The target is Proteasome chaperone 3: MFSTSYREKTVQLDGHEVKCSVLDFADKQIISLSRDGELDVTYDLQTRPLAVEGSGTQVPTVLIGGNLKTQVLAGQIGQSISKNTILNTSGKFFAKSEPADEDHELLVELVALVKTVLQSQPA

The starting antibody Fv, numbered sequentially along each chain (H: heavy, L: light; target residues have no prefix), is: VH: QVQLVQSGAEVKKPGSSVKVSCKASGGTFRYVLISWVRQAPGQGLEWMGGIFIVVDIVNYAQKFQGRVTITADESTSTAYMELSSLRSEDTAVYYCARRPLKVQKLETDGEVWGQGTLVTVSS VL: AIRMTQSPSSVSASVGDRVTITCRASQGIRNHLAWYQQKPGRAPKLLISTASSLQSGVPSRFSGGGSGRGFTLTISSLQLEDFATYYCQQDYSPLYTFGQGTKVEIK

In silico complex, binder last:
């Protein structure tokens, strides 16, 4: 018996529509975190990565696009997954030349949104 | 009906440490910022630091970095602030404050403050 | 860290007076400014968030304005319960600094 589920949540952050969706399969999931409907960055997030300096933690693998800030976002999300994950997101979340501390709060809110959807009940 | 209840007043000698607790009830503890703010007698409010619980990210004001440690225990819904190497000028009321993250739509409570904890440092 | 400077440091006023307090940030913070009221022996109470959004249960005589680096809190007709100290706070950056406070006291 194949089992899939779908969950989503949409919020407004700083005047932009932010949507997180999770398509959940038995052994993997696809997380999409869009800004105003845009997705142009893709990461491969593993739950059992190769060790880095003996920690067992590994940086996310870039599949499409990406920048330093989206890599930080993907790394934070990767600490919260329970199965191998494809993360689709937008490089435009962090494209503006803004103070680093403003990006910090946006990072926190985006991770919190993803965790909220991961912990929600399928529709 | 979210409440923050802080530990009781303390009298400390210079050079010692104090650890103040802040127990939350009546709301989410995971999707919040817990801030620590102090107020010396007759003085203004001074932000010391805060923890974004869901991501376990702690920020410290430069003045206190190296002497303050902020932690949280989700299992007891309790945040802690420990201030070391106490001096007489650390005599103050210490407050915790709770702010929900923007993405927490089901929680309508605003910002909530604890009752304050008087810490007196005297020789 | 972003410094927040309030003026005046204190104001003596009578019931019914209009009181205006200003707060200036050391850099642009858009509308990420909060105003607090504190009475002696009490925790601060949030009055206004995002520069101008009145919190639930706060009387309409309180209003906030400004953006960027300059902000105001106005009490249109001062009441007895409004004699307190008022603080601005920036919530633009995680080092959420307060202004030094403005004491509003009875003339």
């Amino acid at each position: 018996m194949f089992s899939t589920s779908y969950r989503e949540k949409t919020v407004q952050l700083d005047g932009h529509e932010v949507k997180c969706s999770v398509l959940d399969f038995a052994d993997k999931q696809i997380i999409s975190l869009s800004r105003d409907g845009e997705l142009d960055v893709t990461y491969d997030l593993q739950t059992r990565p190769l060790a880095v300096e003996g920690s067992g933690t590994q940086v996310p693998t870039v599949l499409i696009g990406g920048n330093l800030k989206t890599q930080v976002l993907a790394g934070q999300i990767g600490q919260s997954i329970s199965k191998n994950t494809i993360l689709n997101t937008s490089g435009k979340f962090f494209a503006k030349s803004e103070p680093a501390d403003e990006d910090h709060e946006l990072l926190v809110e985006l991770v919190a949104l993803v965790k909220t959807v991961l912990q929600s009940q399928p529709a | 009906q979210v409440q923050l209840v802080q530990s009781g007043a303390e009298v400390k000698k210079p050079g010692s440490s104090v650890k103040v607790s802040c127990k939350a009830s009546g709301g989410t503890f995971r999707y919040v910022l817990i801030s620590w703010v102090r107020q010396a007698p007759g003085q203004g409010l001074e932000w010391m630091g805060g923890i974004f619980i869901v991501v376990d990210i702690v920020n410290y004001a430069q003045k206190f970095q190296g002497r303050v440690t902020i932690t949280a225990d989700e299992s007891t819904s309790t945040a802690y602030m420990e201030l070391s190497s106490l001096r007489s000028e650390d005599t103050a009321v210490y407050y915790c404050a709770r702010r929900p993250l923007k993405v927490q739509k089901l929680e309508t409570d605003g910002e909530v403050w604890g009752q304050g904890t008087l810490v007196t440092v005297s020789s | 860290a972003i410094r927040m400077t309030q003026s005046p440091s204190s104001v003596s006023a009578s019931v019914g007076d209009r009181v205006t307090i200003t707060c200036r940030a050391s850099q642009g913070i858009r509308n990420h400014l909060a105003w607090y009221q504190q009475k002696p022996g009490r925790a601060p109470k949030l009055l206004i968030s995002t520069a101008s959004s009145l919190q639930s249960g706060v009387p309409s005589r309180f209003s906030g304005g400004g953006s960027g680096r300059g902000f105001t809190l106005t009490i249109s007709s001062l009441q007895l319960e409004d004699f307190a100290t008022y603080y601005c706070q920036q919530d633009y950056s995680p080092l959420y600094t307060f202004g030094q406070g403005t004491k509003v006291e009875i003339k």

All structures and binding changes here are computed predictions, not measurements.

What happens with H:Y31P, H:L101N and L:Y96E? H:Tyr31 touches Ala112 and hydrogen-bonds to Gln119, H:Leu101 rests against Val108 and Glu109, and L:Tyr96 hydrogen-bonds to Glu105.

Prediction: The modelled interaction gets much weaker, with no reliable pose. Lost nonpolar contact and a new negative charge near Glu105 may both contribute.

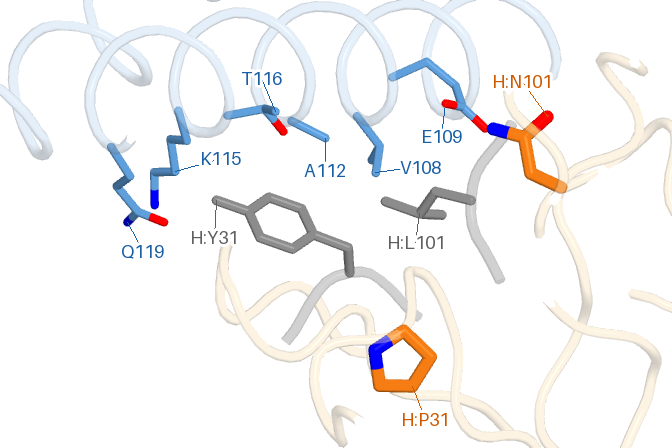
H:L101N and H:Y31P overlaid on the starting pose near Val108, Ala112 and Gln119, with old side chains gray, new ones orange and target residues blue. Dashes in these pictures mark polar contacts in a single prediction; the text goes by what most predictions agree on, which may be fewer bonds.

What if H:L101R replaces that leucine beside Val108 and Glu109, while H:K105L changes a lysine with no steady contact?

Prediction: The mutant is predicted to bind far more weakly and cannot be placed confidently. Charged arginine may suit Val108 poorly, even with Glu109 nearby.

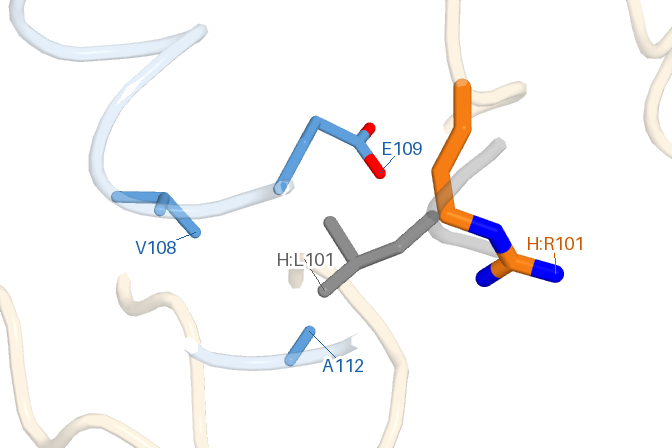
H:L101R overlaid near Val108, Glu109 and Ala112.

How about an aromatic ring there, H:L101F, with H:R30S and L:S93F? H:Arg30 lies near the similarly charged Lys115, and L:Ser93 touches Asp101.

Prediction: The predicted effect is negative, and the pose is uncertain. Leucine's shape may matter as well as its hydrophobicity, though no mutation is isolated.

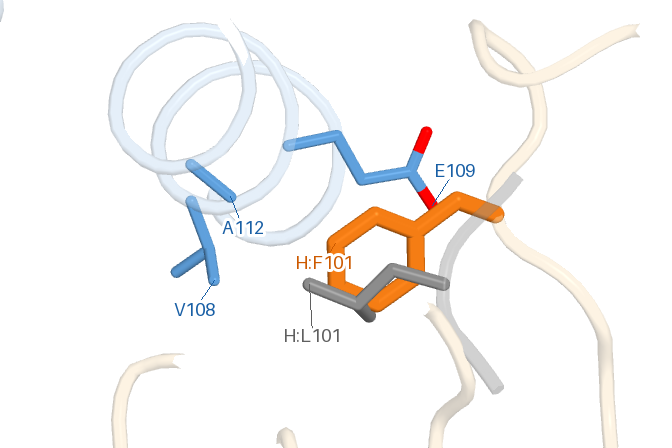
H:L101F beside Val108, Glu109 and Ala112.

What do H:Y31A and H:V54L do? The tyrosine meets Ala112 and Gln119, while H:Val54 touches Ala112 and Lys115, with a backbone hydrogen bond to the latter.

Prediction: Much weaker binding is predicted, without a dependable structure. Alanine cannot supply tyrosine's ring or hydroxyl, and leucine may crowd the target helix.

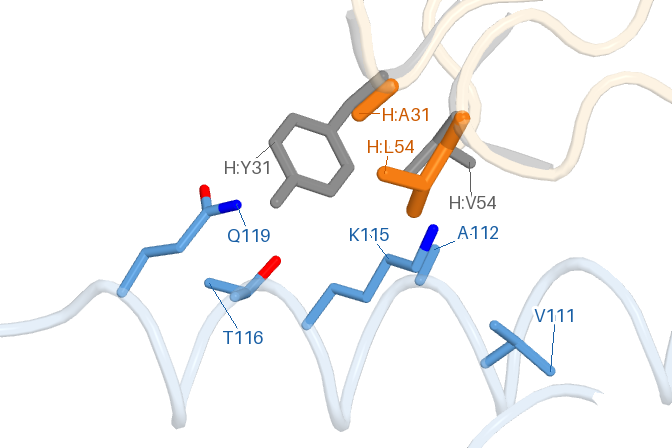
H:V54L and H:Y31A overlaid near Ala112, Lys115 and Gln119.

What follows from L:D91S and L:L95I? L:Asp91 only grazes Glu105, and L:Leu95 has no steady target contact.

Prediction: The modelled interaction gets stronger, and this mutant becomes the template for further mutations. L:Ser91 still grazes Glu105, L:Ile95 gains no contact, and L:Tyr96 loses its packing against Glu105 but keeps the hydrogen bond. These contacts do not explain the gain, though removing a negative charge near Glu105 might.

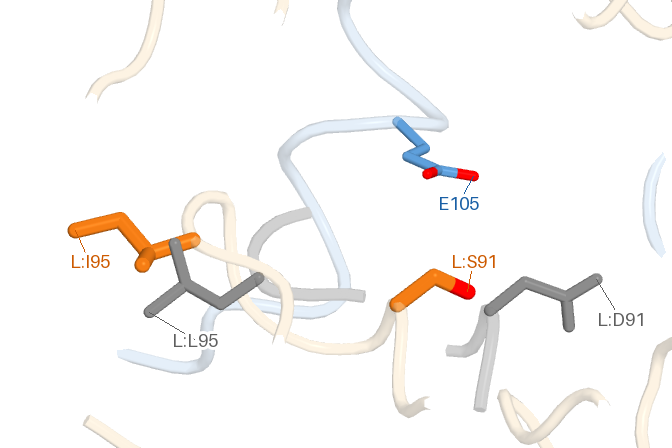
L:D91S and L:L95I with Glu105.

Do H:T28N, H:T108D and L:H32Y matter, given that none of the old residues steadily touches the target?

Prediction: The predicted effect is strongly negative against the template. No reliable pose emerges, and the old contacts offer no explanation.

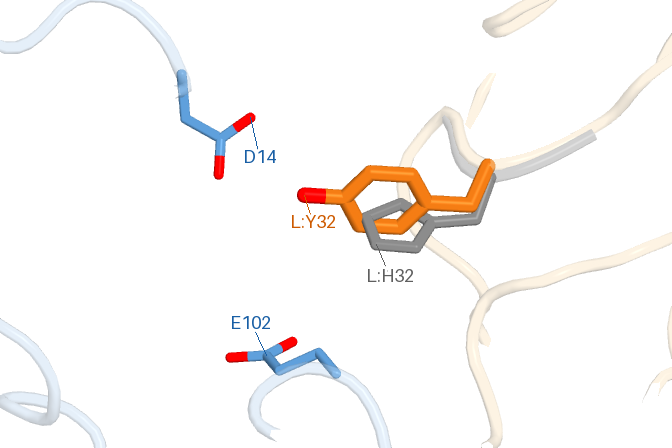
L:H32Y overlaid near Asp14 and Glu102.

What about H:F52I, L:Y92F and L:P94G? In the template, H:Phe52 lies against His104 and Val108, L:Tyr92 touches Asp101 and hydrogen-bonds to Glu102, and L:Pro94 meets Asp101 and His104.

Prediction: This mutant is predicted to bind far more weakly, and its contacts are uncertain. It gives up an aromatic ring, a hydrogen-bonding hydroxyl and proline's rigidity, any of which could matter.

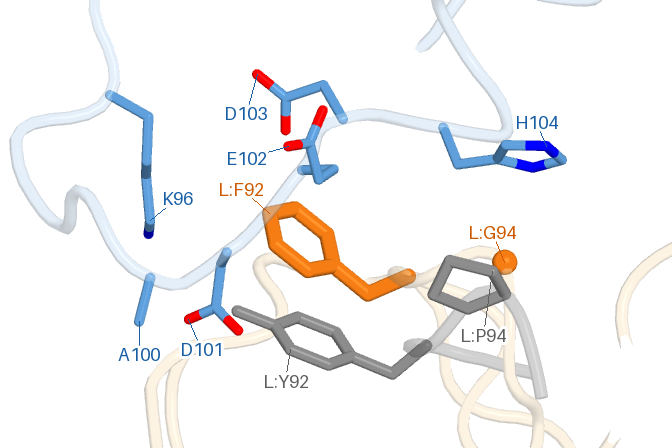
L:Y92F and L:P94G beside Asp101, Glu102 and His104.

How do two tyrosines, H:K102Y and L:R30Y, fare? H:Lys102 lies against Leu13 and Glu109, forms a salt bridge with Asp14 and has a backbone hydrogen bond to Glu109. L:Arg30 just brushes Glu102.

Prediction: The modelled interaction becomes much weaker, with no trustworthy pose. Losing two positive charges beside acidic residues is a plausible cause, as tyrosine cannot replace the Asp14 salt bridge.

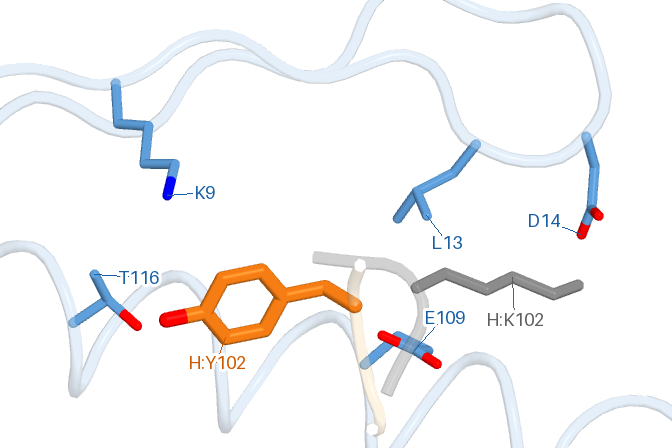
H:K102Y overlaid near Leu13, Asp14 and Glu109.

What comes of H:F52Y, H:T108D and L:S91H? H:Phe52 contacts His104 and Val108, H:Thr108 has no steady partner, and L:Ser91 grazes Glu105.

Prediction: Predicted binding is about unchanged, so the template stays. The new residues keep the same contacts, although H:Val54 loses Ala112. Tyrosine probably preserves the ring's packing, and H:T108D seems unlikely to explain the earlier drop by itself.

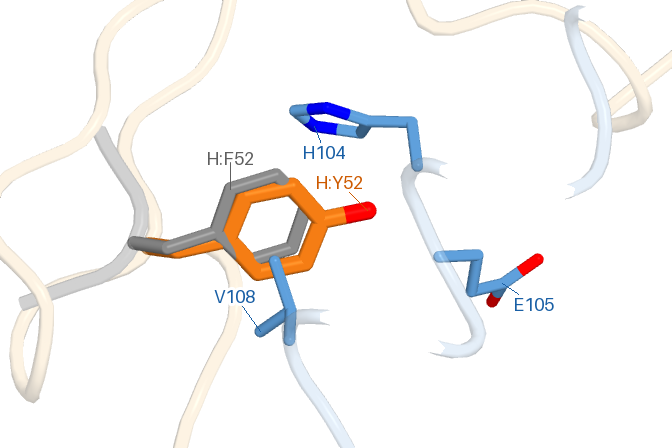
H:F52Y beside His104, Glu105 and Val108.

What if L:S93F is paired with L:Y96S? L:Ser93 has no steady contact in the template, while L:Tyr96 hydrogen-bonds to Glu105.

Prediction: The predicted effect is roughly neutral, and the template is kept. L:Phe93 now touches Asp101, whereas L:Ser96 loses Glu105. Elsewhere, H:Tyr31 gains Lys115 and H:Val54 loses Ala112. The gains and losses may cancel.

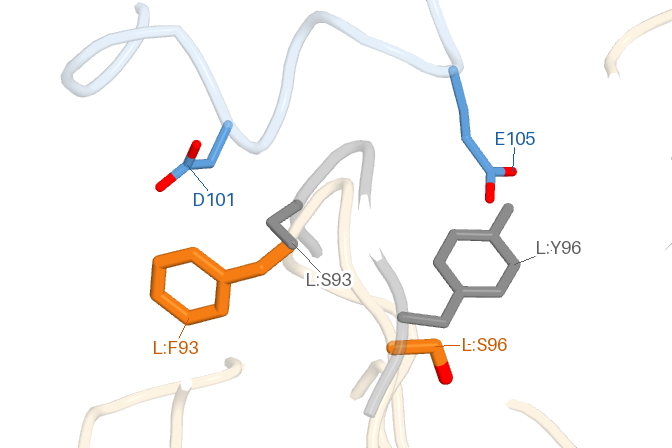
L:S93F and L:Y96S with Asp101 and Glu105.

Where do L:H32E and L:Y92Q lead? L:His32 lacks a steady contact, while L:Tyr92 rests on Asp101 and Glu102 and hydrogen-bonds to the latter.

Prediction: Far weaker binding is expected, and the mutant has no reliable placement. Glutamate may be repelled by this acidic patch, and glutamine lacks tyrosine's broad packing surface.

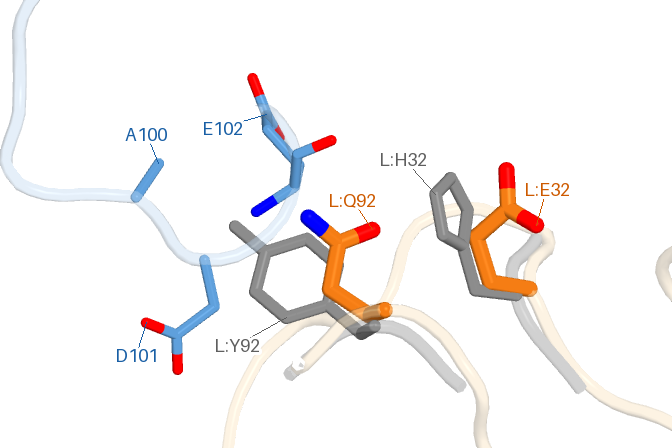
L:Y92Q and L:H32E overlaid near Asp101 and Glu102.

What is the effect of two polar residues, H:I57S and L:P94N? H:Ile57 lightly touches Gln76, His104 and Val108, and L:Pro94 sits against Asp101 and His104.

Prediction: The predicted effect is sharply negative, leaving the pose unresolved. Both mutations reduce nonpolar surface, and replacing proline may also loosen its loop.

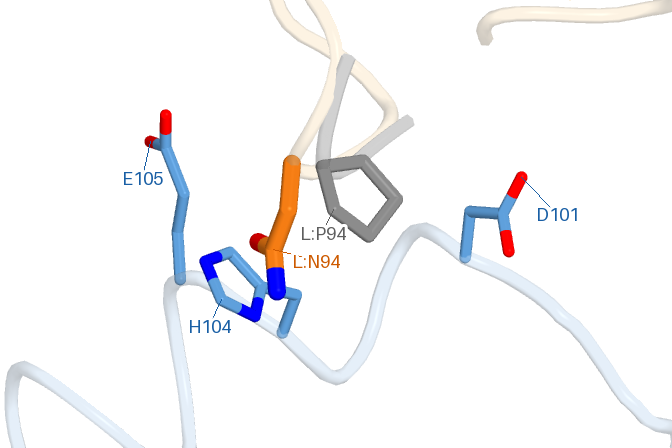
L:P94N overlaid near Asp101, His104 and Glu105.

How does the template respond to H:V55I and H:R99L? H:Val55 nestles against Val108 and Val111, and H:Arg99 forms a salt bridge with Glu105.

Prediction: The modelled interaction gets far weaker, with no dependable contacts to inspect. Leucine cannot keep the salt bridge, a likely cost, but isoleucine's extra bulk could also crowd the helix.

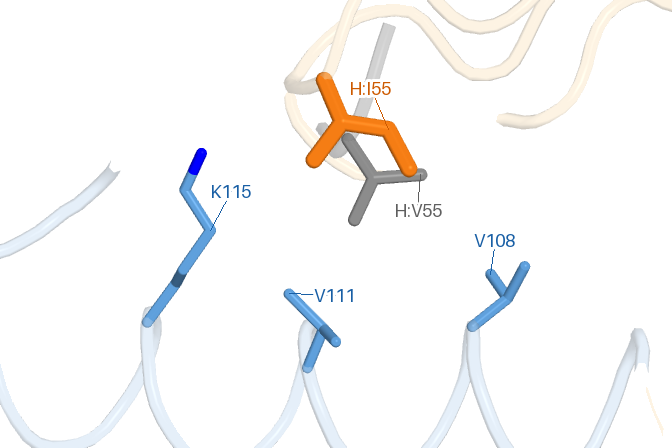
H:V55I overlaid near Val108, Val111 and Lys115.

And L:R30G, L:S91F and L:P94V? L:Arg30 and L:Ser91 brush Glu102 and Glu105 respectively, while L:Pro94 contacts Asp101 and His104.

Prediction: The mutant is predicted to bind much more weakly, without a clear pose. All three mutants replacing L:Pro94 fall steeply, which suggests that proline matters, although each carries other mutations.

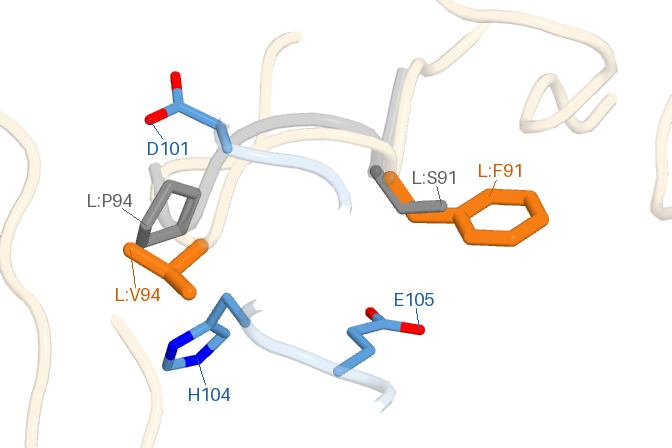
L:P94V and L:S91F overlaid near Asp101, His104 and Glu105.

What happens with H:R30E, L:H32Y and L:I95L? H:Arg30 sits near the positive Lys115, and neither L:His32 nor L:Ile95 has a steady contact.

Prediction: This mutant is predicted to bind more tightly and becomes the template. H:Glu30 forms a salt bridge with Lys115, L:Tyr32 rests against Glu102, and the restored L:Leu95 makes no steady contact. H:Asn59 loses its hydrogen bond to His104. Turning repulsion into attraction probably helps, as may the new ring contact, but their shares cannot be separated. L:H32Y also appears in an earlier mutant predicted to be far weaker, so the accompanying mutations matter.

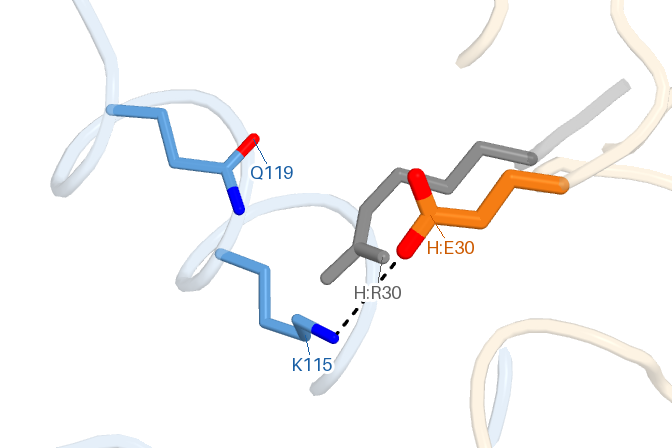
H:R30E beside Lys115 and Gln119.

The best design overall carries H:R30E, L:H32Y and L:D91S. It is predicted to bind far more tightly than the start, with moderate confidence in its interface.

Its sequence is: VH: QVQLVQSGAEVKKPGSSVKVSCKASGGTFEYVLISWVRQAPGQGLEWMGGIFIVVDIVNYAQKFQGRVTITADESTSTAYMELSSLRSEDTAVYYCARRPLKVQKLETDGEVWGQGTLVTVSS VL: AIRMTQSPSSVSASVGDRVTITCRASQGIRNYLAWYQQKPGRAPKLLISTASSLQSGVPSRFSGGGSGRGFTLTISSLQLEDFATYYCQQSYSPLYTFGQGTKVEIK

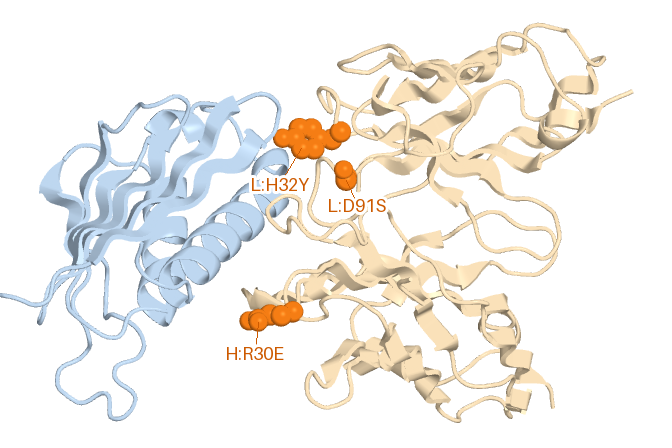
The final complex, with the target pale blue, the binder pale orange and side chains that differ from the start as orange spheres.

The predictions favor a nonpolar center against the target helix around Val108, Val111 and Ala112. This means aromatic rings at H:31 and H:52, compact valines at H:54 and H:55, and leucine at H:101. H:Val103, never mutated here, extends the packing to Val11 and Leu13.

Around that center, they favor complementary charges: H:Arg99 for Glu105, H:Lys102 for Asp14, H:Glu30 for Lys115, and an uncharged residue at L:91 near Glu105. Tyrosines at L:32 and L:92 and proline at L:94 cover the stretch from Asp101 to His104.

They disfavor acidic side chains near Glu102 and Glu105, removing the salt bridges, replacing L:Pro94, and substantially changing the size or polarity of the central residues. Since every mutant combines mutations, these preferences at single positions remain inferences.